User: Which surface of Immunity protein 22 from Ralstonia does this 92-residue minibinder cover?

Target: MIDMGKDLKVSIWVGEFSDLDDLLQYVDVRYDDAGNLSNDFWRDIGIDWFDDDFREAALIDGRDLREEISEFSYGSSFADEVARDIGSDRKEGGSGIIMLYDFDYSARGCGGRSGRVRFVGSYDYRK

Starting binder: SDEEFEEFVERKLKHYKKVYKLSEEDFEELKEEAEELKEEFEEDYRELMRKYGSEGSEEFKIEFGEIFEKHKVKLKAELMKLIDKIRKRRKQ

Backbone model:
């Protein structure tokens, strides 16, 4: 049975971060006072949990956004679209980018700014 | 399959190099550690193949998932220890 394309979505956010430690602190999974797993990123975008193995995050400088995005896992398959979408929505480019693989956040009907990040979109990717 | 673990390792190495802006020398150090960890997985995978003779059984699939998770956790832990050492060396 062929399971093509529909399960291979990546959801992407951009935000402003002062340095790598700031970004990592924002996305790192921590135990809260009650012993539950949490982080600020999950809270801001309204999810309870996400598998760290499918999350990638890095600082970006924006000089060659297409190239920077292509360096993420499978990024050559979606970098053109993402760079165009970030460029056409010129309010903020961001200094950090967060990707959740195998997750279609756009299907939730949520968008725009959520705390420290702005949702860019959900995209098909190819392995 | 053993190709699945190799793909995971290659993806993590590529991402770690980008995130932590590792020099080629430091990246080679990380790759060497990752290769040792891949060999540990492959040994368990070969033992699993000897035990069941093929990949098709439900029992094989369950045990494969267990060794995959075990080695994934160990690989991430060991590579992050090395990255932390590298970062401390460069700051000092």

Reply: It covers a largely acidic surface: the target's loop and strand from Asp53 to Ala57, its stretch from Glu68 to Tyr74, and a helical patch around its Leu20. The binder meets these with helices 1 and 3. Everything said here about structures and binding comes from computational prediction, not measurement.

User: What does leucine in place of the binder's Tyr20 do in the first round?

Reply: It is computed to be strongly unfavorable. This helix 1 tyrosine rests against the target's Leu20 and Leu24, and with leucine no reliable binding arrangement emerges. A smaller hydrophobic side chain apparently cannot replace the ring.

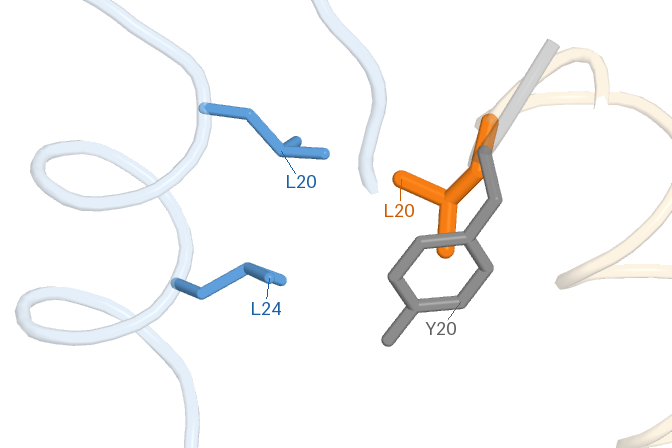
Leucine in place of Tyr20 near target Leu20 and Leu24, with the old side chain gray, the new one orange and target residues blue. These views use one predicted model apiece and draw its polar contacts as dashes; a bond that most other predictions lack is treated as absent in the text.

User: And phenylalanine in place of Lys18?

Reply: That substitution is computed to be favorable and enters the working design. On helix 1, lysine makes a salt bridge to target Glu71 and a hydrogen bond to the Glu68 backbone. Phenylalanine gives up both, stays against target Glu71 and Phe72, and reaches Ala58, so nonpolar packing may compensate.

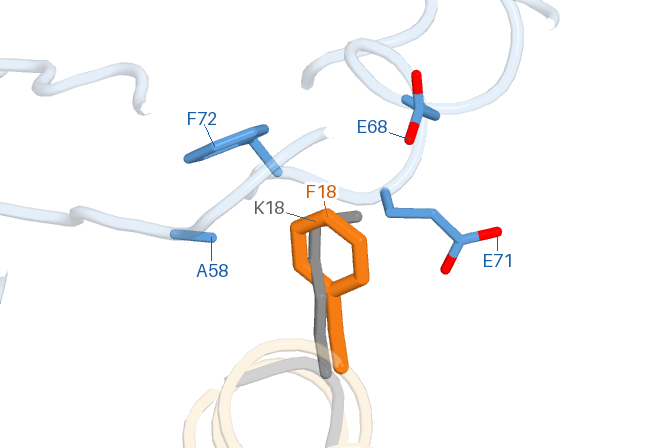
Phenylalanine in place of Lys18, with target Ala58, Glu68, Glu71 and Phe72.

User: What about isoleucine in place of neighboring Val19?

Reply: It is computed to be unfavorable. Contact shifts from the target's Leu20 to its Ala58, suggesting that the extra bulk merely exchanges one partner for another.

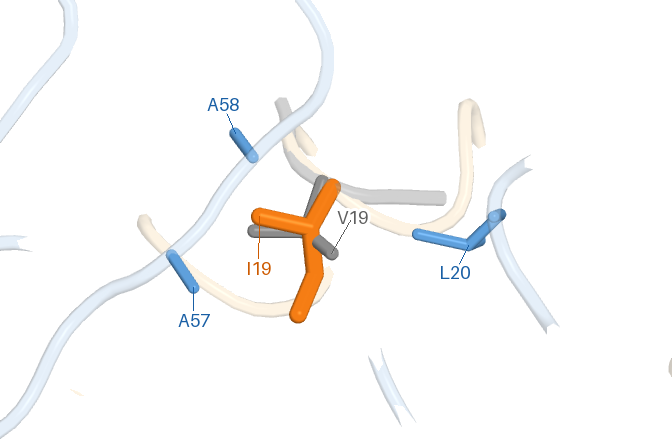
Isoleucine in place of Val19, with target Leu20, Ala57 and Ala58.

User: Glutamate in place of Arg11, together with leucine in place of Arg87?

Reply: The pair is computed to be highly unfavorable, leaving the binder's placement uncertain. Two salt bridges disappear: helix 1's Arg11 to target Glu56, and helix 3's Arg87 to target Asp21. This round cannot separate their effects.

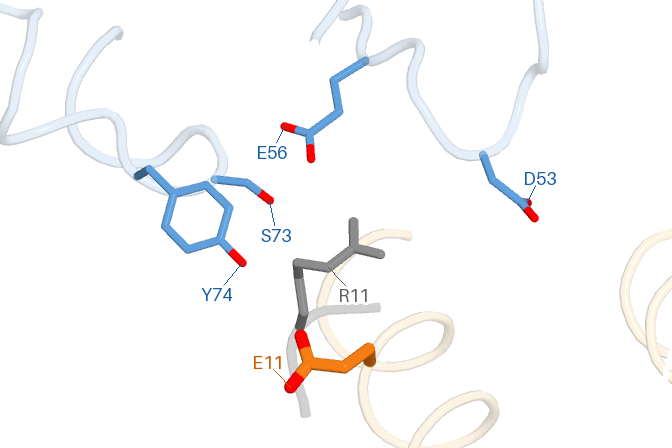
Glutamate in place of Arg11, with target Asp53, Glu56, Ser73 and Tyr74.

User: How does arginine in place of Tyr20 fare?

Reply: It is computed to be strongly unfavorable. No dependable complex is predicted, and the target's Leu20 and Leu24 probably suit an aromatic ring better than a charged group.

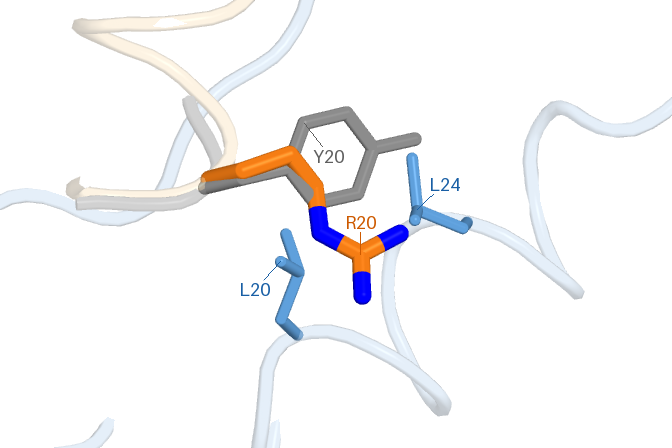
Arginine in place of Tyr20, overlaid on the earlier pose beside target Leu20 and Leu24.

User: Isoleucine in place of Lys76, plus proline in place of Arg87?

Reply: Together they are computed to be very unfavorable, with no trustworthy placement. Helix 3 loses salt bridges to target Asp53 and Asp21, and proline may also distort the helix. Either substitution could be responsible.

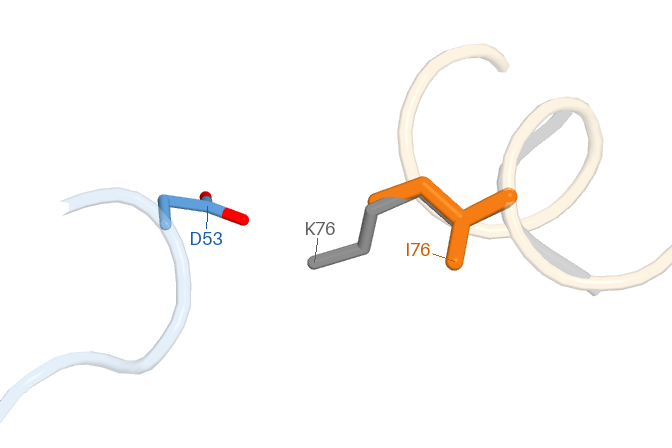
Isoleucine in place of Lys76, overlaid on the earlier pose beside target Asp53.

User: What happens with glutamine in place of Val19?

Reply: This is computed to be favorable, and it joins Phe18 in the working design. Valine's contact with target Leu20 gives way to a hydrogen bond to the target's Ala57 backbone, while binder His15 gains packing and a hydrogen bond there too. The amide seems suited to the strand's exposed backbone.

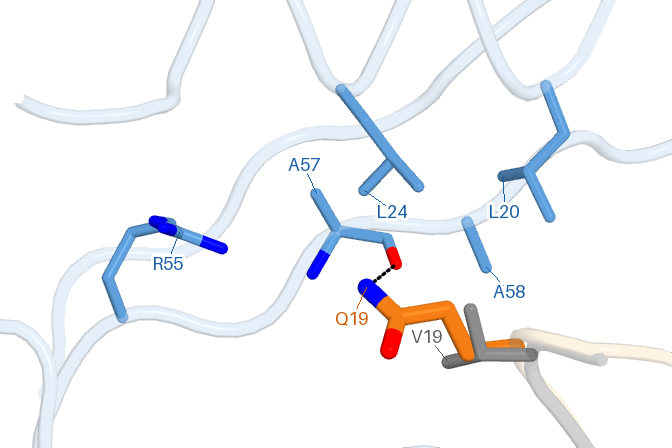
Glutamine in place of Val19, with target Leu20, Ala57 and Ala58.

User: Lysine in place of Phe18, with alanine in place of Lys91?

Reply: The combination is computed to be about neutral, so neither is kept. Lys18 recovers its salt bridge to target Glu71, and other salt bridges appear, but binder His15 loses packing. Position 91, on helix 3, has no lasting contact either way. Phenylalanine's advantage may therefore depend on context.

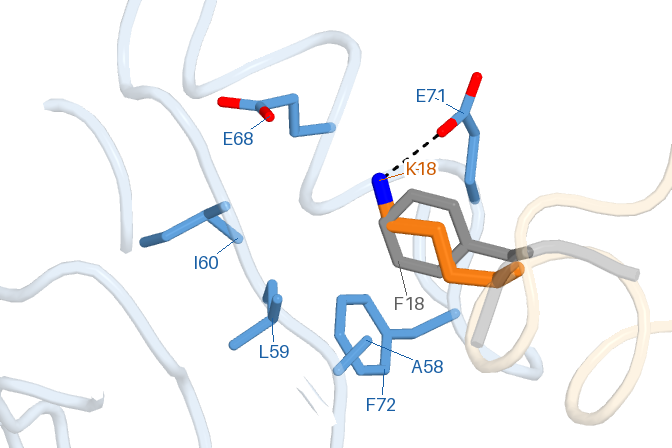
Lysine in place of Phe18, with target Ala58, Glu68, Glu71 and Phe72.

User: And glutamate in place of Arg11 alone?

Reply: By itself it is computed to be strongly unfavorable. Arginine pairs with target Glu56, hydrogen-bonds to the Asp53 backbone and lies against Ser73 and Tyr74. Glutamate holds none of these, plausibly because the acidic surface repels it.

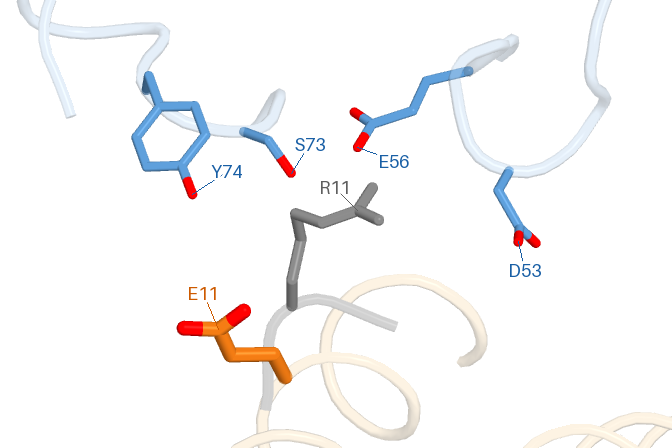
Glutamate in place of Arg11, beside target Asp53, Glu56, Ser73 and Tyr74.

User: Tyrosine in place of Phe8 and arginine in place of Lys14, both on helix 1?

Reply: The result is computed to be essentially unchanged, and the working design stands. Tyrosine keeps the ring contact with target Asp53 and adds a hydrogen bond, without evident benefit. Arginine, like lysine here, only grazes target Glu71.

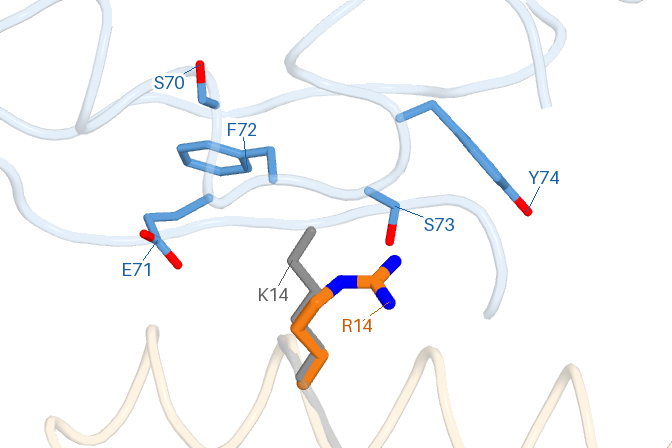
Arginine in place of Lys14, with target Ser70, Glu71 and Phe72.

User: What of lysine in place of His15?

Reply: That is computed to be unfavorable. From helix 1, histidine fits against target Glu56, Ala57 and Phe72 and bonds to the Ala57 backbone. Lysine bonds instead to the backbone of target Asp52 and Arg55, close to Arg55's positive charge. Repulsion may contribute, as may the loss of binder Gln19's hydrogen bond.

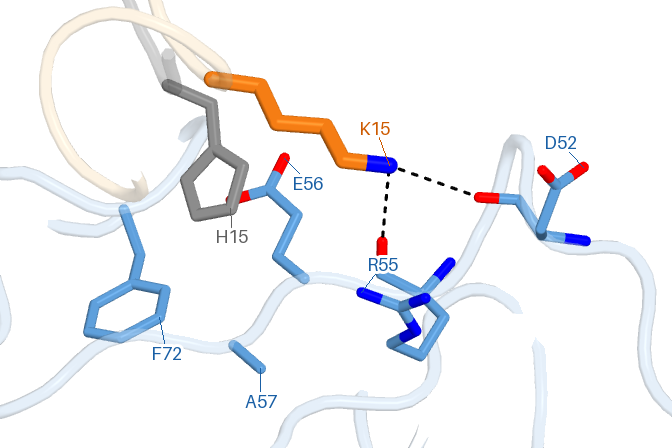
Lysine in place of His15, with target Asp52, Arg55, Glu56 and Ala57.

User: Aspartate in place of Glu7, with tyrosine in place of Glu10?

Reply: This round is computed to be favorable, and both are carried forward. Neither helix 1 glutamate holds the target steadily at this stage. Asp7 hydrogen-bonds to target Tyr74 and pairs with Lys127, while Tyr10 covers target Ser73 and Tyr74 and bonds to the latter's backbone. The wider interface probably helps, though neither substitution can be credited alone.

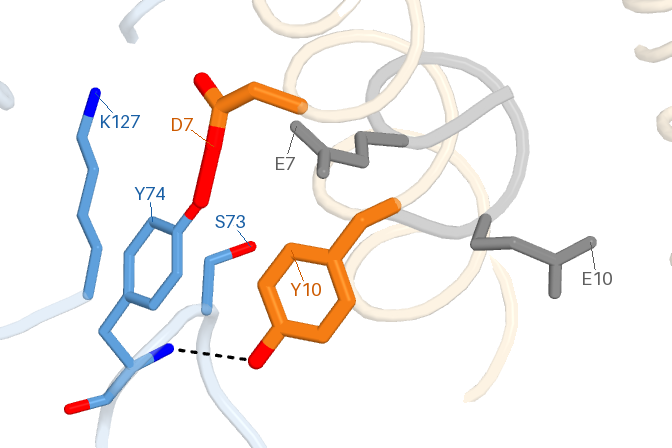
Tyrosine in place of Glu10 and aspartate in place of Glu7, with target Ser73, Tyr74 and Lys127.

User: How about tyrosine in place of His15?

Reply: It is computed to be unfavorable. Tyrosine retains the contacts with target Glu56 and Ala57 and adds Phe72, so local contacts do not explain this. Binder Asp7 and Phe8 lose theirs, hinting that the larger ring shifts the helix.

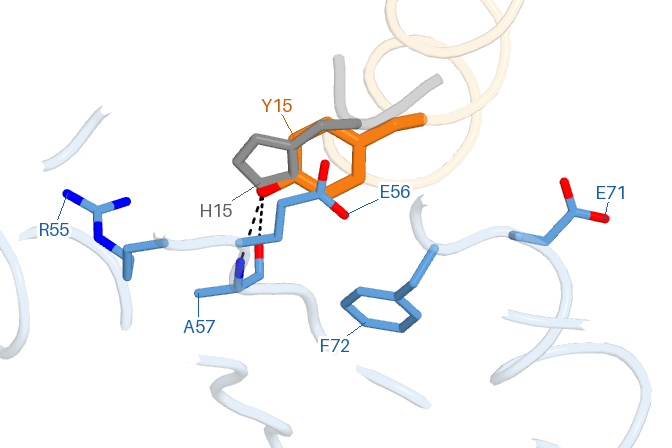
Tyrosine in place of His15, with target Glu56, Ala57 and Phe72.

User: Arginine in place of Gln19?

Reply: The substitution is computed to be unfavorable. Arginine preserves the bond to the target's Ala57 backbone and reaches its Leu20 and Leu24, but approaches its Arg55. Charge repulsion may outweigh the added packing.

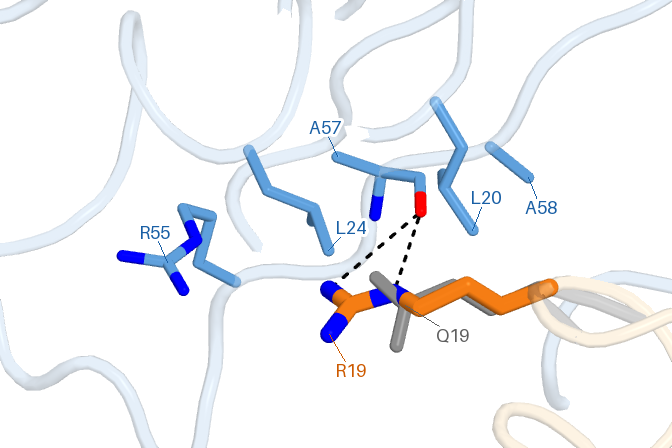
Arginine in place of Gln19, with target Leu20, Leu24, Arg55 and Ala57.

User: What does leucine in place of Lys14 do?

Reply: Its effect is computed to be strongly unfavorable. In the working design, lysine now bonds to the target's Ser70 backbone and runs along Glu71, Phe72 and Ser73. Leucine makes no persistent contact, and binder Asp7 and Tyr10 lose contacts too. Length and a polar tip appear to matter.

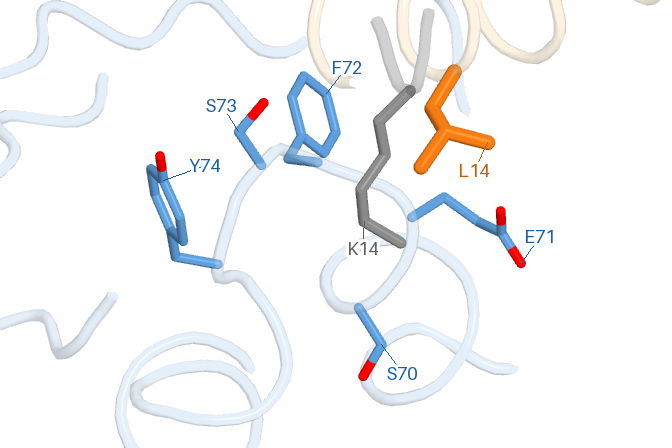
Leucine in place of Lys14, with target Ser70 through Tyr74.

User: Glutamate in place of Lys76?

Reply: This is computed to be highly unfavorable. A salt bridge to target Asp53 becomes a meeting of two negative charges, which presumably repel. Binder Asp7 and Phe8 also lose contacts.

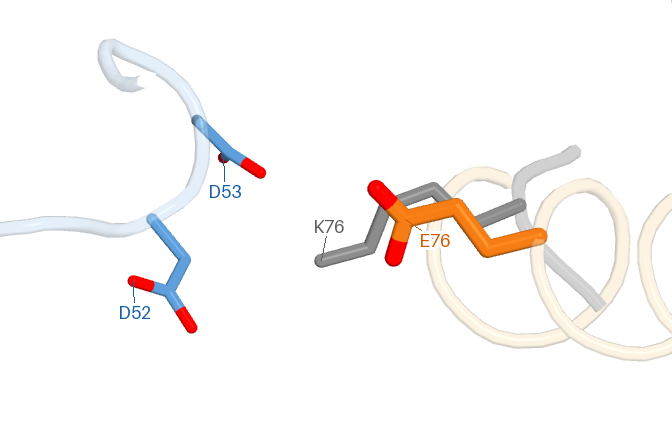
Glutamate in place of Lys76, with target Asp52 and Asp53.

User: And alanine in place of Lys12?

Reply: It is computed to be roughly neutral and is not adopted. This helix 1 lysine touches target Asp53 and forms a salt bridge with it, whereas alanine does neither. That particular bridge seems dispensable.

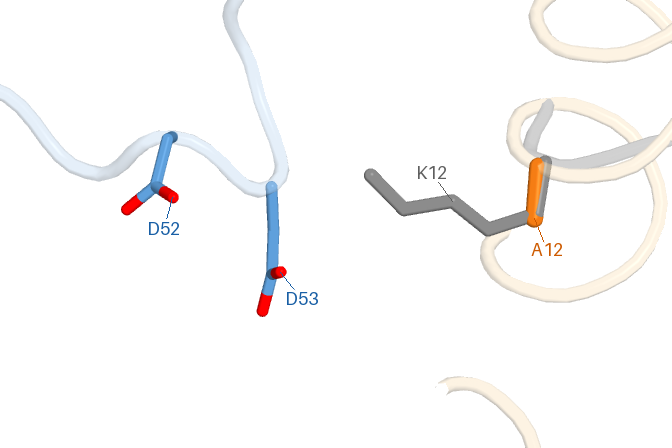
Alanine in place of Lys12, with target Asp52 and Asp53.

User: Leucine in place of Arg11, alongside arginine in place of Lys76?

Reply: Jointly they are computed to be very unfavorable. Arg76 maintains the salt bridge to target Asp53, but Leu11 touches only target Tyr74, losing the links to Asp53, Phe54 and Ser73. Position 11 is the likelier cause, though this round does not isolate it.

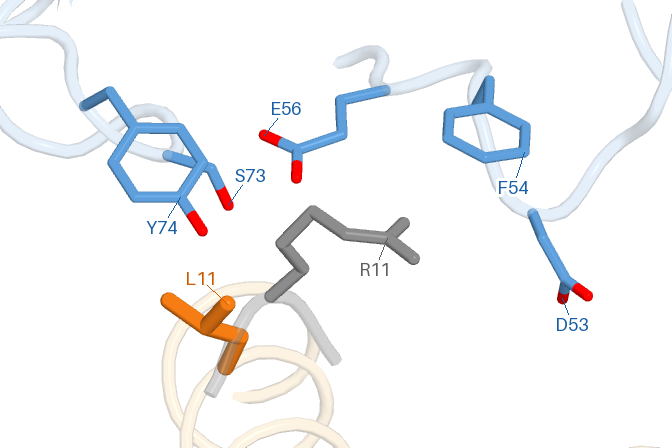
Leucine in place of Arg11, with target Asp53, Phe54, Ser73 and Tyr74.

User: Leucine in place of Lys14, with histidine in place of Phe41?

Reply: The pair is computed to be strongly unfavorable. Leucine again forfeits lysine's contacts with target Ser70 through Ser73, while neither residue at position 41, on helix 2, engages the target steadily. Given its effect alone, leucine could account for the result.

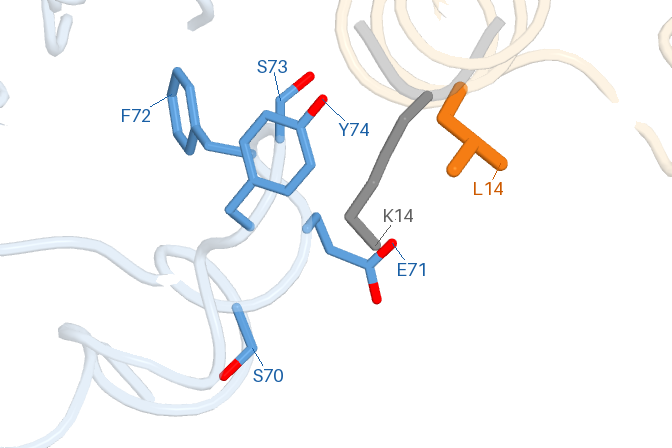
Leucine in place of Lys14, beside target Ser70 through Tyr74.

User: Which design comes out best overall?

Reply: The working design with Asp7, Tyr10, Phe18 and Gln19. Its binding is computed to be far more favorable than the starting binder's, and its interface is predicted with confidence.

Final binder: SDEEFEDFVYRKLKHYKFQYKLSEEDFEELKEEAEELKEEFEEDYRELMRKYGSEGSEEFKIEFGEIFEKHKVKLKAELMKLIDKIRKRRKQ

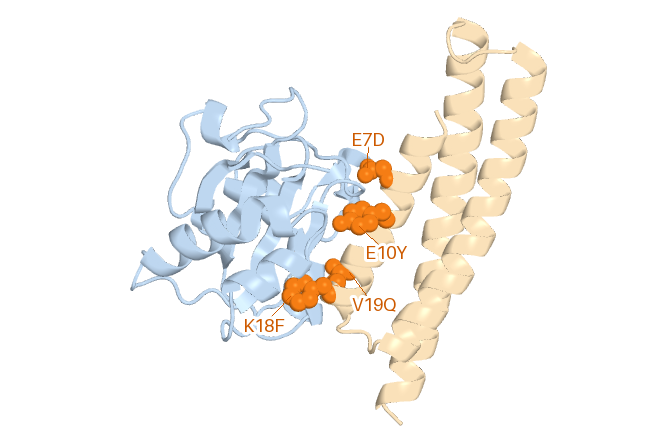
The whole final complex, with the target pale blue, the binder pale orange and side chains that differ from the start as orange spheres.

User: What does this target want from a binder?

Reply: The predictions favor an interface carried by helix 1, with support from helix 3. They favor long, positive side chains at binder positions 11, 14 and 76, facing the target's Asp53 loop and its Ser70 to Tyr74 stretch. At the target's Ala57 backbone, they prefer the hydrogen bonds of binder His15 and Gln19.

Aromatic rings are favored at binder position 20, against target Leu20, and less certainly at 18, against target Phe72. Binder Asp7 and Tyr10 are favored as a pair around target Tyr74.

The predictions argue against glutamate at binder positions 11 and 76, leucine at 14, leucine or arginine at 20, tyrosine at 15 and isoleucine at 19. Although the surface is acidic, they also disfavor positive side chains at 15 and 19, where the target's Arg55 lies close.